The target was a transthyretin-like family-containing protein from Strongyloides, and the sequence shown may be one domain of it.

Target sequence: MQSIGVRGILKCGNEPASNVHVKLIDEDRGPDSDDLLDSSYTDHDGKFQLSGHAYELTNIDVELHILHDCNNNGKTCQREWLIRIPEKYISQDREPKKFINLGTLNLEVELEQEDKECK

Starting binder, a minibinder of 64 residues: QITAKELFAFLLENYEDNSGSRTLLRYLLKYFQATEDDDKDERKFYKILLIASAADFGLKLEEQ

Here is the predicted structure of the unmutated complex.
Amino acid sequence: MQSIGVRGILKCGNEPASNVHVKLIDEDRGPDSDDLLDSSYTDHDGKFQLSGHAYELTNIDVELHILHDCNNNGKTCQREWLIRIPEKYISQDREPKKFINLGTLNLEVELEQEDKECK
Amino acid sequence: QITAKELFAFLLENYEDNSGSRTLLRYLLKYFQATEDDDKDERKFYKILLIASAADFGLKLEEQ
């Protein structure tokens, strides 16, 4: 039994990034075998909180996916941040012992490794 | 563009006790500890958090 809890606040420039799609993914071998642990949208203040669990015998490989349009100039493909959560933050219980607080992250920054997600 | 050590020096010289400054300091300390421990996964994790957080201070952290 393995679990993970993550929370944070998203901004775009000087404004809260509301209605941003955030997902916790248990990444397996290949993209089609990934399991969705939790999914949500940031609130009016840009806040989000996600938690999930898995029954796998091997350690889960958790990524936080942030799908957003900050500074995207009206493009149809969205910007996607992929943040791998270190294994040490995964709890060996059904419920996480504590939520990882990511603090306030400003999506206006362009990450070297960010992706594009086309609908 | 600045290094993580320069960001740390900036934060100490301009420190105001608020949630943003406390969080950024925690990430810096975690990043430095992960670097000393050669923990590549944790180093990369906190590097992303630092890059995204430094923007609120008007600073651009180098990616490497």
């Amino acid at each position: 039994m393995q679990s993970i809890g993550v929370r944070g606040i998203l901004k775009c420039g000087n404004e809260p990034a509301s209605n941003v799609h955030v997902k916790l993914i248990d990444e397996d071998r290949g993209p089609d075998s990934d399991d969705l642990l939790d999914s949500s949208y940031t609130d009016h203040d840009g806040k989000f909180q996600l938690s999930g669990h898995a029954y796998e015998l091997t350690n889960i490989d958790v990524e936080l996916h942030i799908l957003h349009d900050c500074n995207n100039n009206g493009k149809t493909c969205q910007r996607e941040w992929l943040i791998r959560i270190p294994e040490k933050y995964i709890s060996q219980d059904r419920e996480p012992k504590k939520f990882i607080n990511l603090g306030t992250l400003n999506l206006e920054v362009e990450l070297e490794q960010e992706d594009k997600e086309c609908k | 563009q600045i290094t993580a050590k320069e960001l740390f020096a900036f934060l100490l010289e301009n420190y105001e006790d608020n949630s943003g400054s406390r969080t950024l300091l925690r990430y810096l300390l975690k990043y430095f500890q992960a670097t000393e421990d050669d923990d590549k996964d944790e180093r990369k994790f906190y590097k992303i958090l630092l890059i995204a957080s430094a923007a609120d201070f008007g600073l651009k952290l180098e990616e490497q």

All structures and effects described here were computed with a model that predicts structures, and none has been confirmed by experiment.

The first trial combined two changes on helix 3 of the binder, E42M/S53V. In the starting design, which served as the first baseline, Glu42 packed against the target's Lys88, formed a salt bridge with it and hydrogen-bonded to the target's Tyr89. Ser53 hydrogen-bonded to the backbone of the target's Thr104. The double mutant was predicted to bind about as well as the baseline, which was therefore kept. In the model, Met42 lay against Pro86, Lys88 and Tyr89 of the target, while Val53 made only slight contact with Thr104 and Leu105. The wider packing of Met42 may have made up for the lost polar contacts, although the pair was not separated.

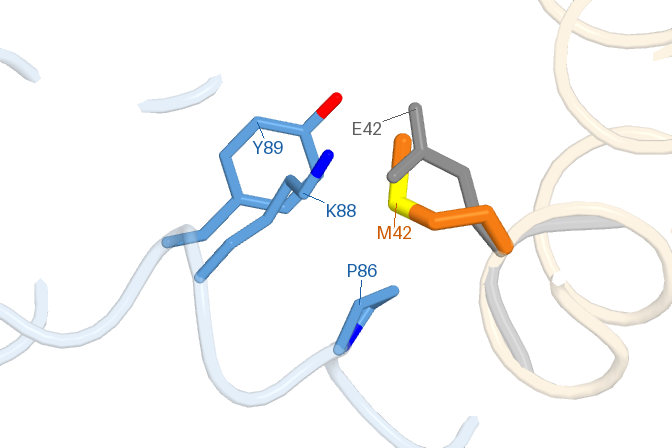
Close-up of E42M, with the old side chain in gray, the new one in orange and the target's Pro86, Lys88 and Tyr89 in blue. Only one of the repeated predictions is pictured each time, with dashes for its possible hydrogen bonds; a bond that most other predictions lack is treated as absent in the text.

The second trial made one change, G20D, at the start of the binder's helix 2. Gly20 had no steady contact with the target. The mutant was classed as neutral for predicted affinity, and the baseline stayed in place. Asp20 did not reach the target steadily either. Elsewhere, Glu42 now also packed on the target's Tyr89, a small shift with no visible link to position 20. A residue this far from the target probably had little direct influence on binding.

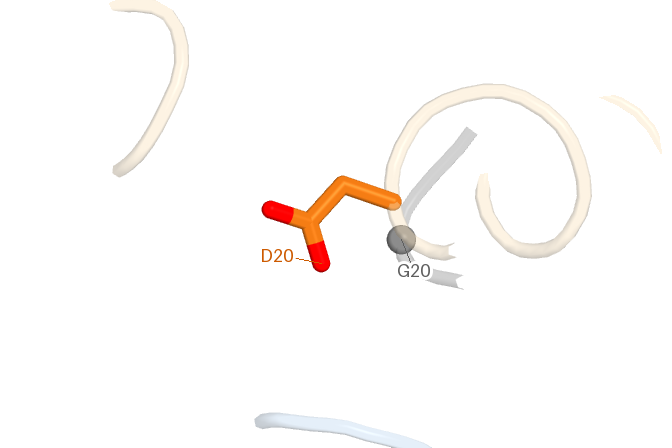
Close-up of G20D, with no target residue close enough to be drawn.

The third trial tested L29R, also on helix 2. Leu29 had made no steady contact with the target. With Arg29 in place, binding was predicted to be about the same as for the baseline, which was not replaced. The arginine, although longer and positively charged, found no steady partner on the target. The likely reason for the small effect was again that the position lay outside the contact surface.

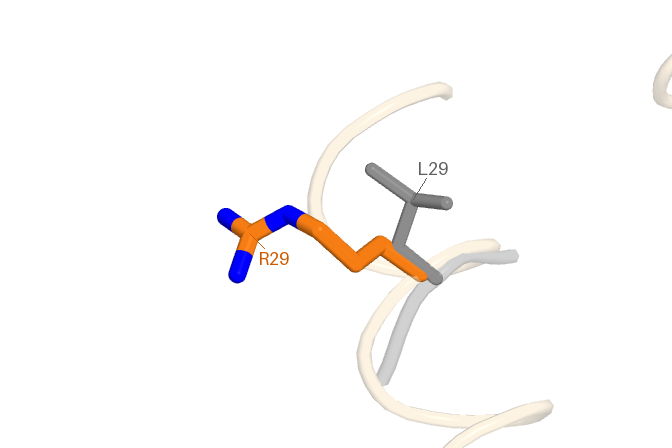
Close-up of L29R, with no target residue close enough to be drawn.

The fourth trial changed a residue in the middle of helix 3, L49N. Leu49 had packed against Leu102 and Leu105 of the target, two greasy side chains. Predicted binding deteriorated greatly relative to the baseline, and the change was dropped. The model did not place Asn49 reliably enough for its contacts to be read. A plausible reason is that a polar amide was a poor replacement for a hydrophobic side chain between two target leucines.

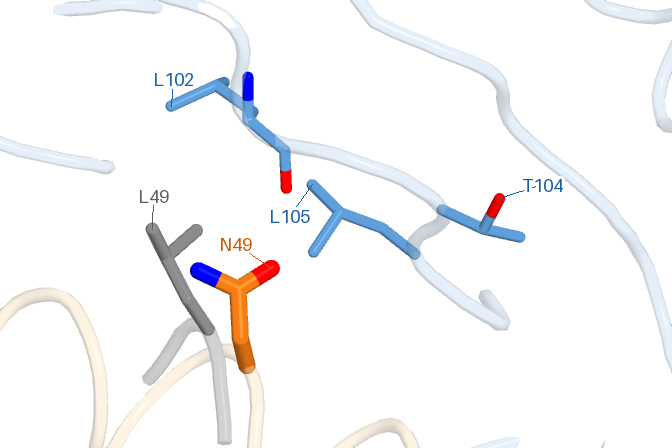
Close-up of L49N, with the target's Leu102, Thr104 and Leu105 drawn.

The fifth trial reversed two charges on helix 3, E42K/D56K. Glu42 had its salt bridge and packing with the target's Lys88 and its hydrogen bond to Tyr89. Asp56 formed a salt bridge with the target's Lys11 and a hydrogen bond to Asn106. The double mutant was predicted to grip the target less firmly than the baseline, so neither change was carried forward. Lys42 packed on Pro86 and Lys88, and Lys56 had no steady contact. Tyr27 of the binder also lost its hydrogen bond to the backbone of the target's Gly103, while Ile48 gained packing on Leu111. Both changes removed a salt bridge and brought a positive charge to a site near a target lysine, which probably explains the loss, but the share of each could not be told.

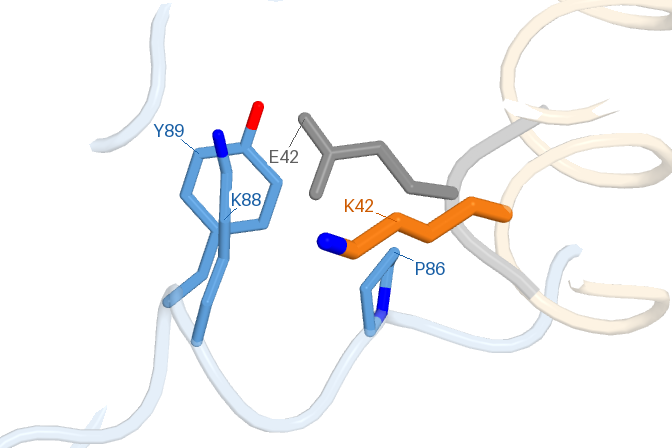
Close-up of E42K, with the target's Pro86, Lys88 and Tyr89 drawn.

The sixth trial tested K44E on helix 3. Lys44 had hydrogen-bonded to the target's Gln113. The mutant was classed as neutral for predicted affinity, and the baseline was retained. Glu44 kept a hydrogen bond to the same glutamine. Because glutamine is polar but uncharged, it can probably pair with a side chain of either charge.

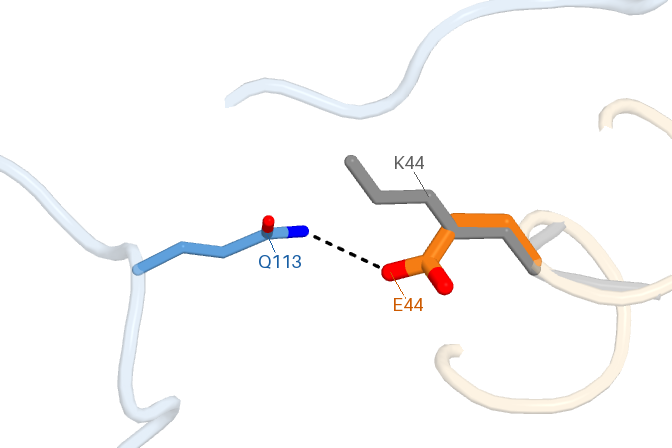
Close-up of K44E, with the target's Gln113 drawn.

The seventh trial returned to the same position with K44L, made on the unchanged baseline, so Lys44 and its hydrogen bond to the target's Gln113 were again the point of comparison. Leu44 gave a binder predicted to hold the target just as firmly as the baseline did, and the change was not kept. The leucine made no steady contact with the target. The hydrogen bond to Gln113 therefore seemed to contribute little to the predicted binding.

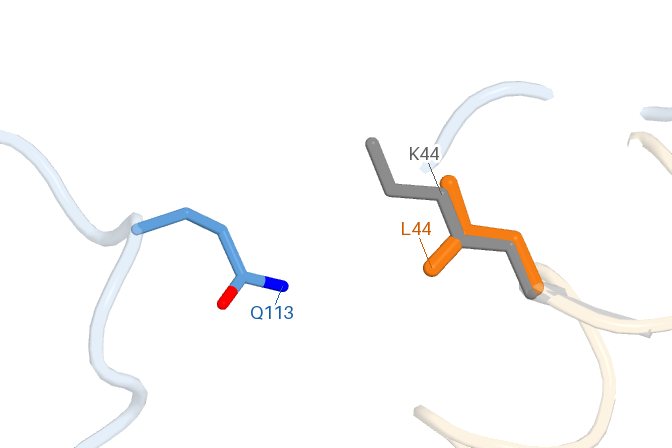
Close-up of K44L, with the target's Gln113 drawn.

The eighth trial joined a change on helix 2 to one on helix 3, T23D/L49V. Thr23 had only grazed the target's Gly103, whereas Leu49 packed on Leu102 and Leu105. Predicted binding held steady against the baseline, which remained in use. Asp23 made slight contact with Asn101 and Gly103, and Val49 touched Leu102 and Leu105 only lightly. Packing of Phe45 on the target's Tyr89 and of Ala55 on Asn106 was also lost. Valine is shorter than leucine but still hydrophobic, which may be why this pair avoided a clear penalty. The contacts alone would have suggested some loss, and they did not fully explain the result.

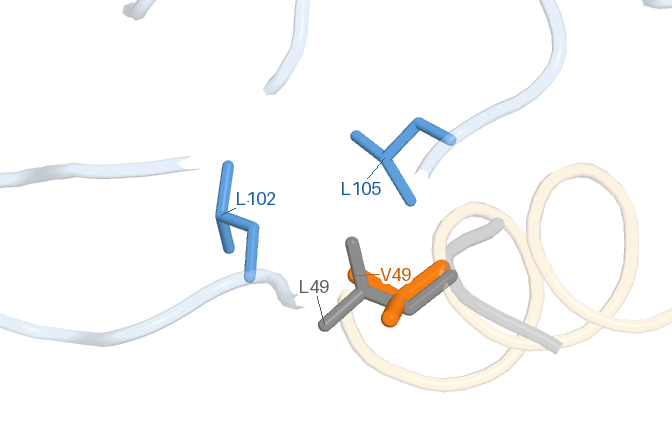
Close-up of L49V, with the target's Leu102 and Leu105 drawn.

The ninth trial changed the same helix 2 position together with one on helix 3, T23L/D56N. Thr23 had grazed Gly103, and Asp56 held its salt bridge with the target's Lys11 and its hydrogen bond to Asn106. With both changes in place, binding was predicted to be stronger than for the baseline, and the double mutant became the new baseline. Leu23 packed on the target's Asn101. Asn56 kept the hydrogen bond to Asn106 and added one to the backbone of Thr104, in exchange for the salt bridge. Tyr27 also packed on Asn101, but lost its hydrogen bonds to the backbone of Leu102 and Gly103. Added packing and the new hydrogen bond may both have helped, and the trial did not show which change mattered more.

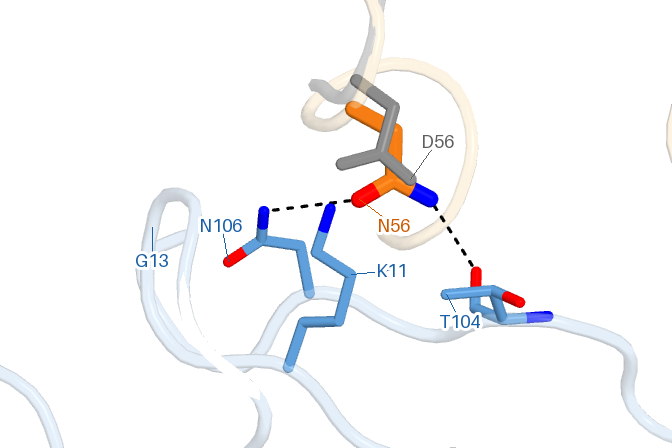
Close-up of D56N, with the target's Lys11, Gly13, Thr104 and Asn106 drawn.

The tenth trial tested F45H on helix 3. Phe45 had packed on Ile83, Pro86, Tyr89 and Leu102 of the target. The mutant was classed as strongly reducing predicted affinity, and the baseline kept its phenylalanine. His45 packed only on Pro86 and hydrogen-bonded to the backbone of Arg84. Leu23 and Tyr27 no longer packed on Asn101, and Glu42 lost its hydrogen bond to Tyr89. The probable cause was that histidine, smaller and more polar than phenylalanine, could not fill the same hydrophobic site.

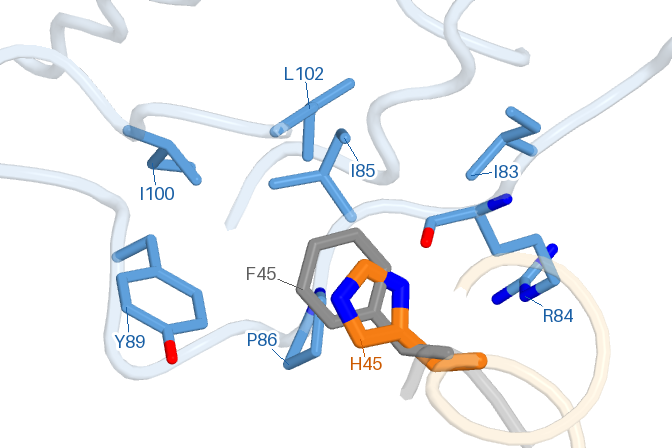
Close-up of F45H, with the target's Ile83, Arg84, Ile85, Pro86, Tyr89, Ile100 and Leu102 drawn.

The eleventh trial made the change Y27H on helix 2. In the baseline, Tyr27 hydrogen-bonded to the backbone of the target's Asn101 and packed on Asn101 and Leu102. The histidine variant was predicted to grip the target more firmly than the baseline, and it replaced it. His27 retained the hydrogen bond to the backbone of Asn101 and the packing on Leu102, but not the packing on Asn101. On helix 3, Tyr46 now packed on the target's Tyr89. Histidine is also aromatic and able to hydrogen-bond, which may explain how it preserved the main contacts, but these did not make clear why binding was predicted to improve.

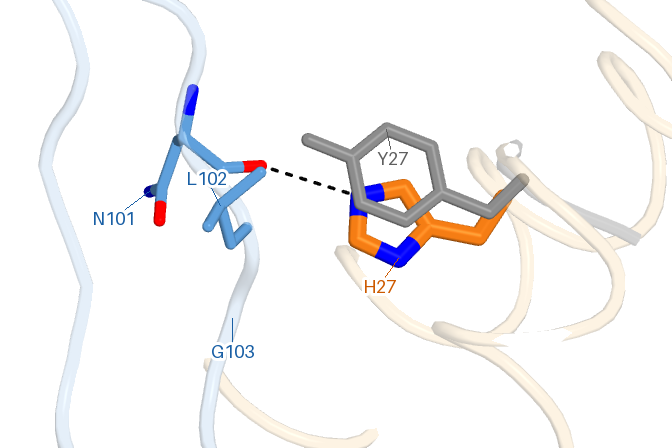
Close-up of Y27H, with the target's Asn101, Leu102 and Gly103 drawn.

The twelfth trial tested E63Q in the loop near the binder's C-terminal end. Glu63 had packed on the target's Glu112, with the two like charges close together. Predicted binding improved over the baseline, and the change was carried forward. Gln63 still packed on Glu112 and now hydrogen-bonded to the backbone of Glu110 and Glu112. Removing a negative charge from beside an acidic stretch of the target probably relieved repulsion.

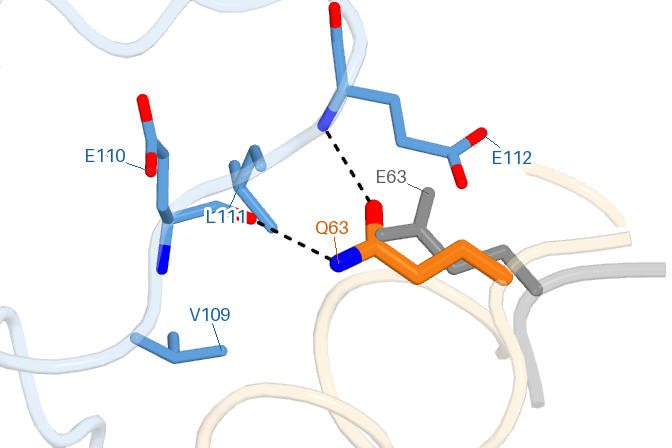
Close-up of E63Q, with the target's Val109, Glu110, Leu111 and Glu112 drawn.

The thirteenth trial made the change Y46W on helix 3. Tyr46 had packed on the target's Tyr89 and hydrogen-bonded to it. With Trp46, binding was predicted to be about the same as for the baseline, which was left as it was. The tryptophan, likewise a polar-edged aromatic, kept both contacts, which probably accounts for the result. Contacts on helix 2 were rearranged: Arg26 gained a hydrogen bond to the backbone of Asn101, and His27 exchanged its contacts there and its packing on Leu102 for a hydrogen bond to the backbone of Leu102. Leu23 lost its packing on Asn101.

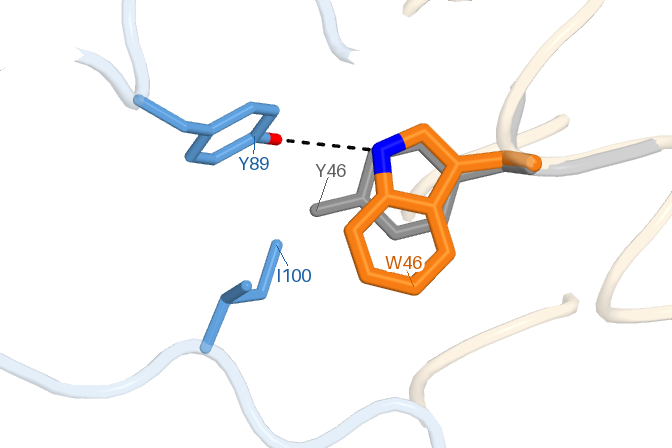
Close-up of Y46W, with the target's Tyr89 and Ile100 drawn.

The fourteenth trial tested Y46I at the same position, again starting from Tyr46 with its packing and hydrogen bond to the target's Tyr89. The mutant was classed as neutral for predicted affinity, and the baseline was not changed. Ile46 made only slight contact with Tyr89, while Asp41 of the binder gained packing on Pro86. The contacts of Tyr46 thus appeared to be dispensable in the prediction, perhaps because neighboring residues carried most of the binding.

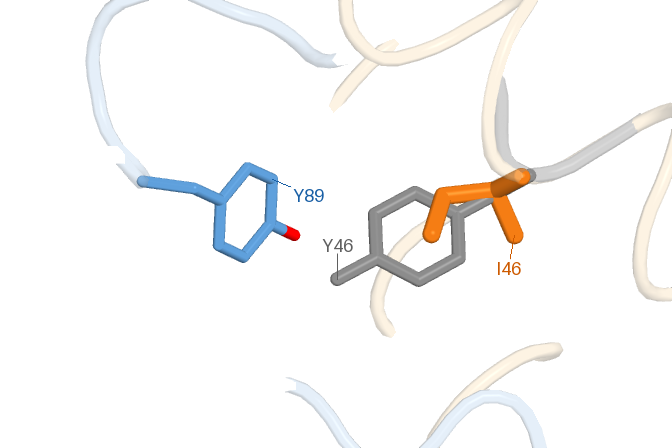
Close-up of Y46I, with the target's Tyr89 drawn.

The fifteenth trial changed two hydrophobic residues of helix 3 together, F45Y/L49W. In the baseline, Phe45 packed on Ile83, Ile85, Pro86 and Leu102 of the target, and Leu49 on Leu102 and Leu105. The double mutant was predicted to hold the target far less firmly than the baseline, and it was rejected. Tyr45 kept its packing except on Leu102, and Trp49 touched Ile83 as well as both leucines. On helix 2, Leu23 and His27 lost their contacts with Asn101 and Leu102, and Lys30 came close to the target's Lys88. The added bulk may have disturbed the fit between the helices and the target, but the two changes could not be judged apart.

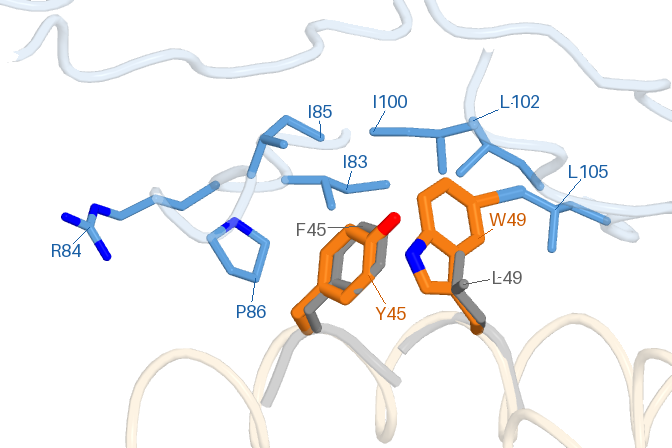
Close-up of F45Y/L49W, with the target's Ile83, Arg84, Ile85, Pro86, Ile100, Leu102 and Leu105 drawn.

The sixteenth trial tested A55H on helix 3. Ala55 had packed on the target's Asn106. The histidine variant was predicted to bind just as firmly as the baseline, which again stood. His55 packed on Asn106, Glu108 and Val109 and hydrogen-bonded to Glu108, and Leu23 gained packing on Gly103. These extra contacts brought no predicted gain, and the model gave no clear reason why.

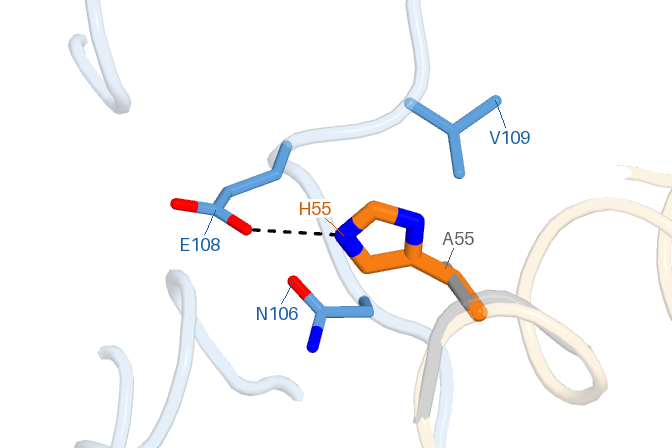
Close-up of A55H, with the target's Asn106, Glu108 and Val109 drawn.

The best design overall was the one reached in the twelfth trial, carrying T23L, D56N, Y27H and E63Q. Its binding was predicted to be far stronger than that of the starting design.

Final binder sequence: QITAKELFAFLLENYEDNSGSRLLLRHLLKYFQATEDDDKDERKFYKILLIASAANFGLKLEQQ

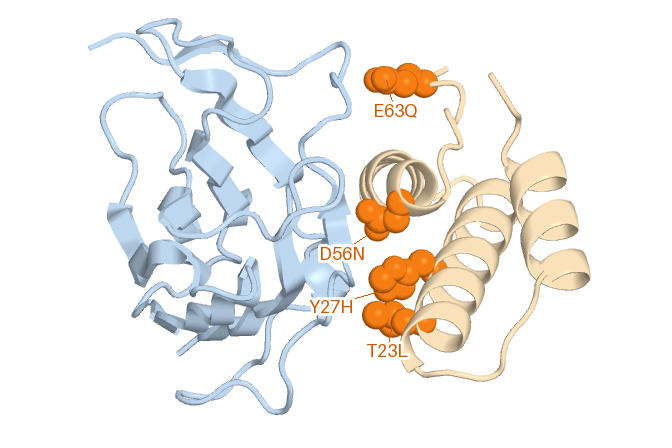
The whole final complex, with the target in pale blue, the binder in pale orange and the side chains that differ from the start as orange spheres.

Taken together, the predictions favored a binder that set a hydrophobic stretch of helix 3 against the target's Ile83, Pro86, Leu102 and Leu105. Position 49 needed a hydrophobic side chain of moderate size: asparagine was very costly, valine was tolerated alongside another change, and tryptophan failed in a pair. Position 45 favored phenylalanine, since histidine was very costly and tyrosine appeared only in that same failed pair. Near the target's Lys88 and Lys11, added positive charge was best avoided, although the two lysines were tested only together. Methionine at position 42 and asparagine at position 56 were acceptable in their pairs, so an acidic residue was not strictly required at either site. On helix 2, histidine was favored at position 27, where it met the backbone of Asn101, and leucine at position 23 was part of a favorable pair. Beside Glu110 and Glu112, a neutral, hydrogen-bonding glutamine was preferred to glutamate. Positions 44, 46 and 55 tolerated the changes tried there, as did positions 20 and 29 away from the target, so they offered room for other design needs but little predicted gain in binding.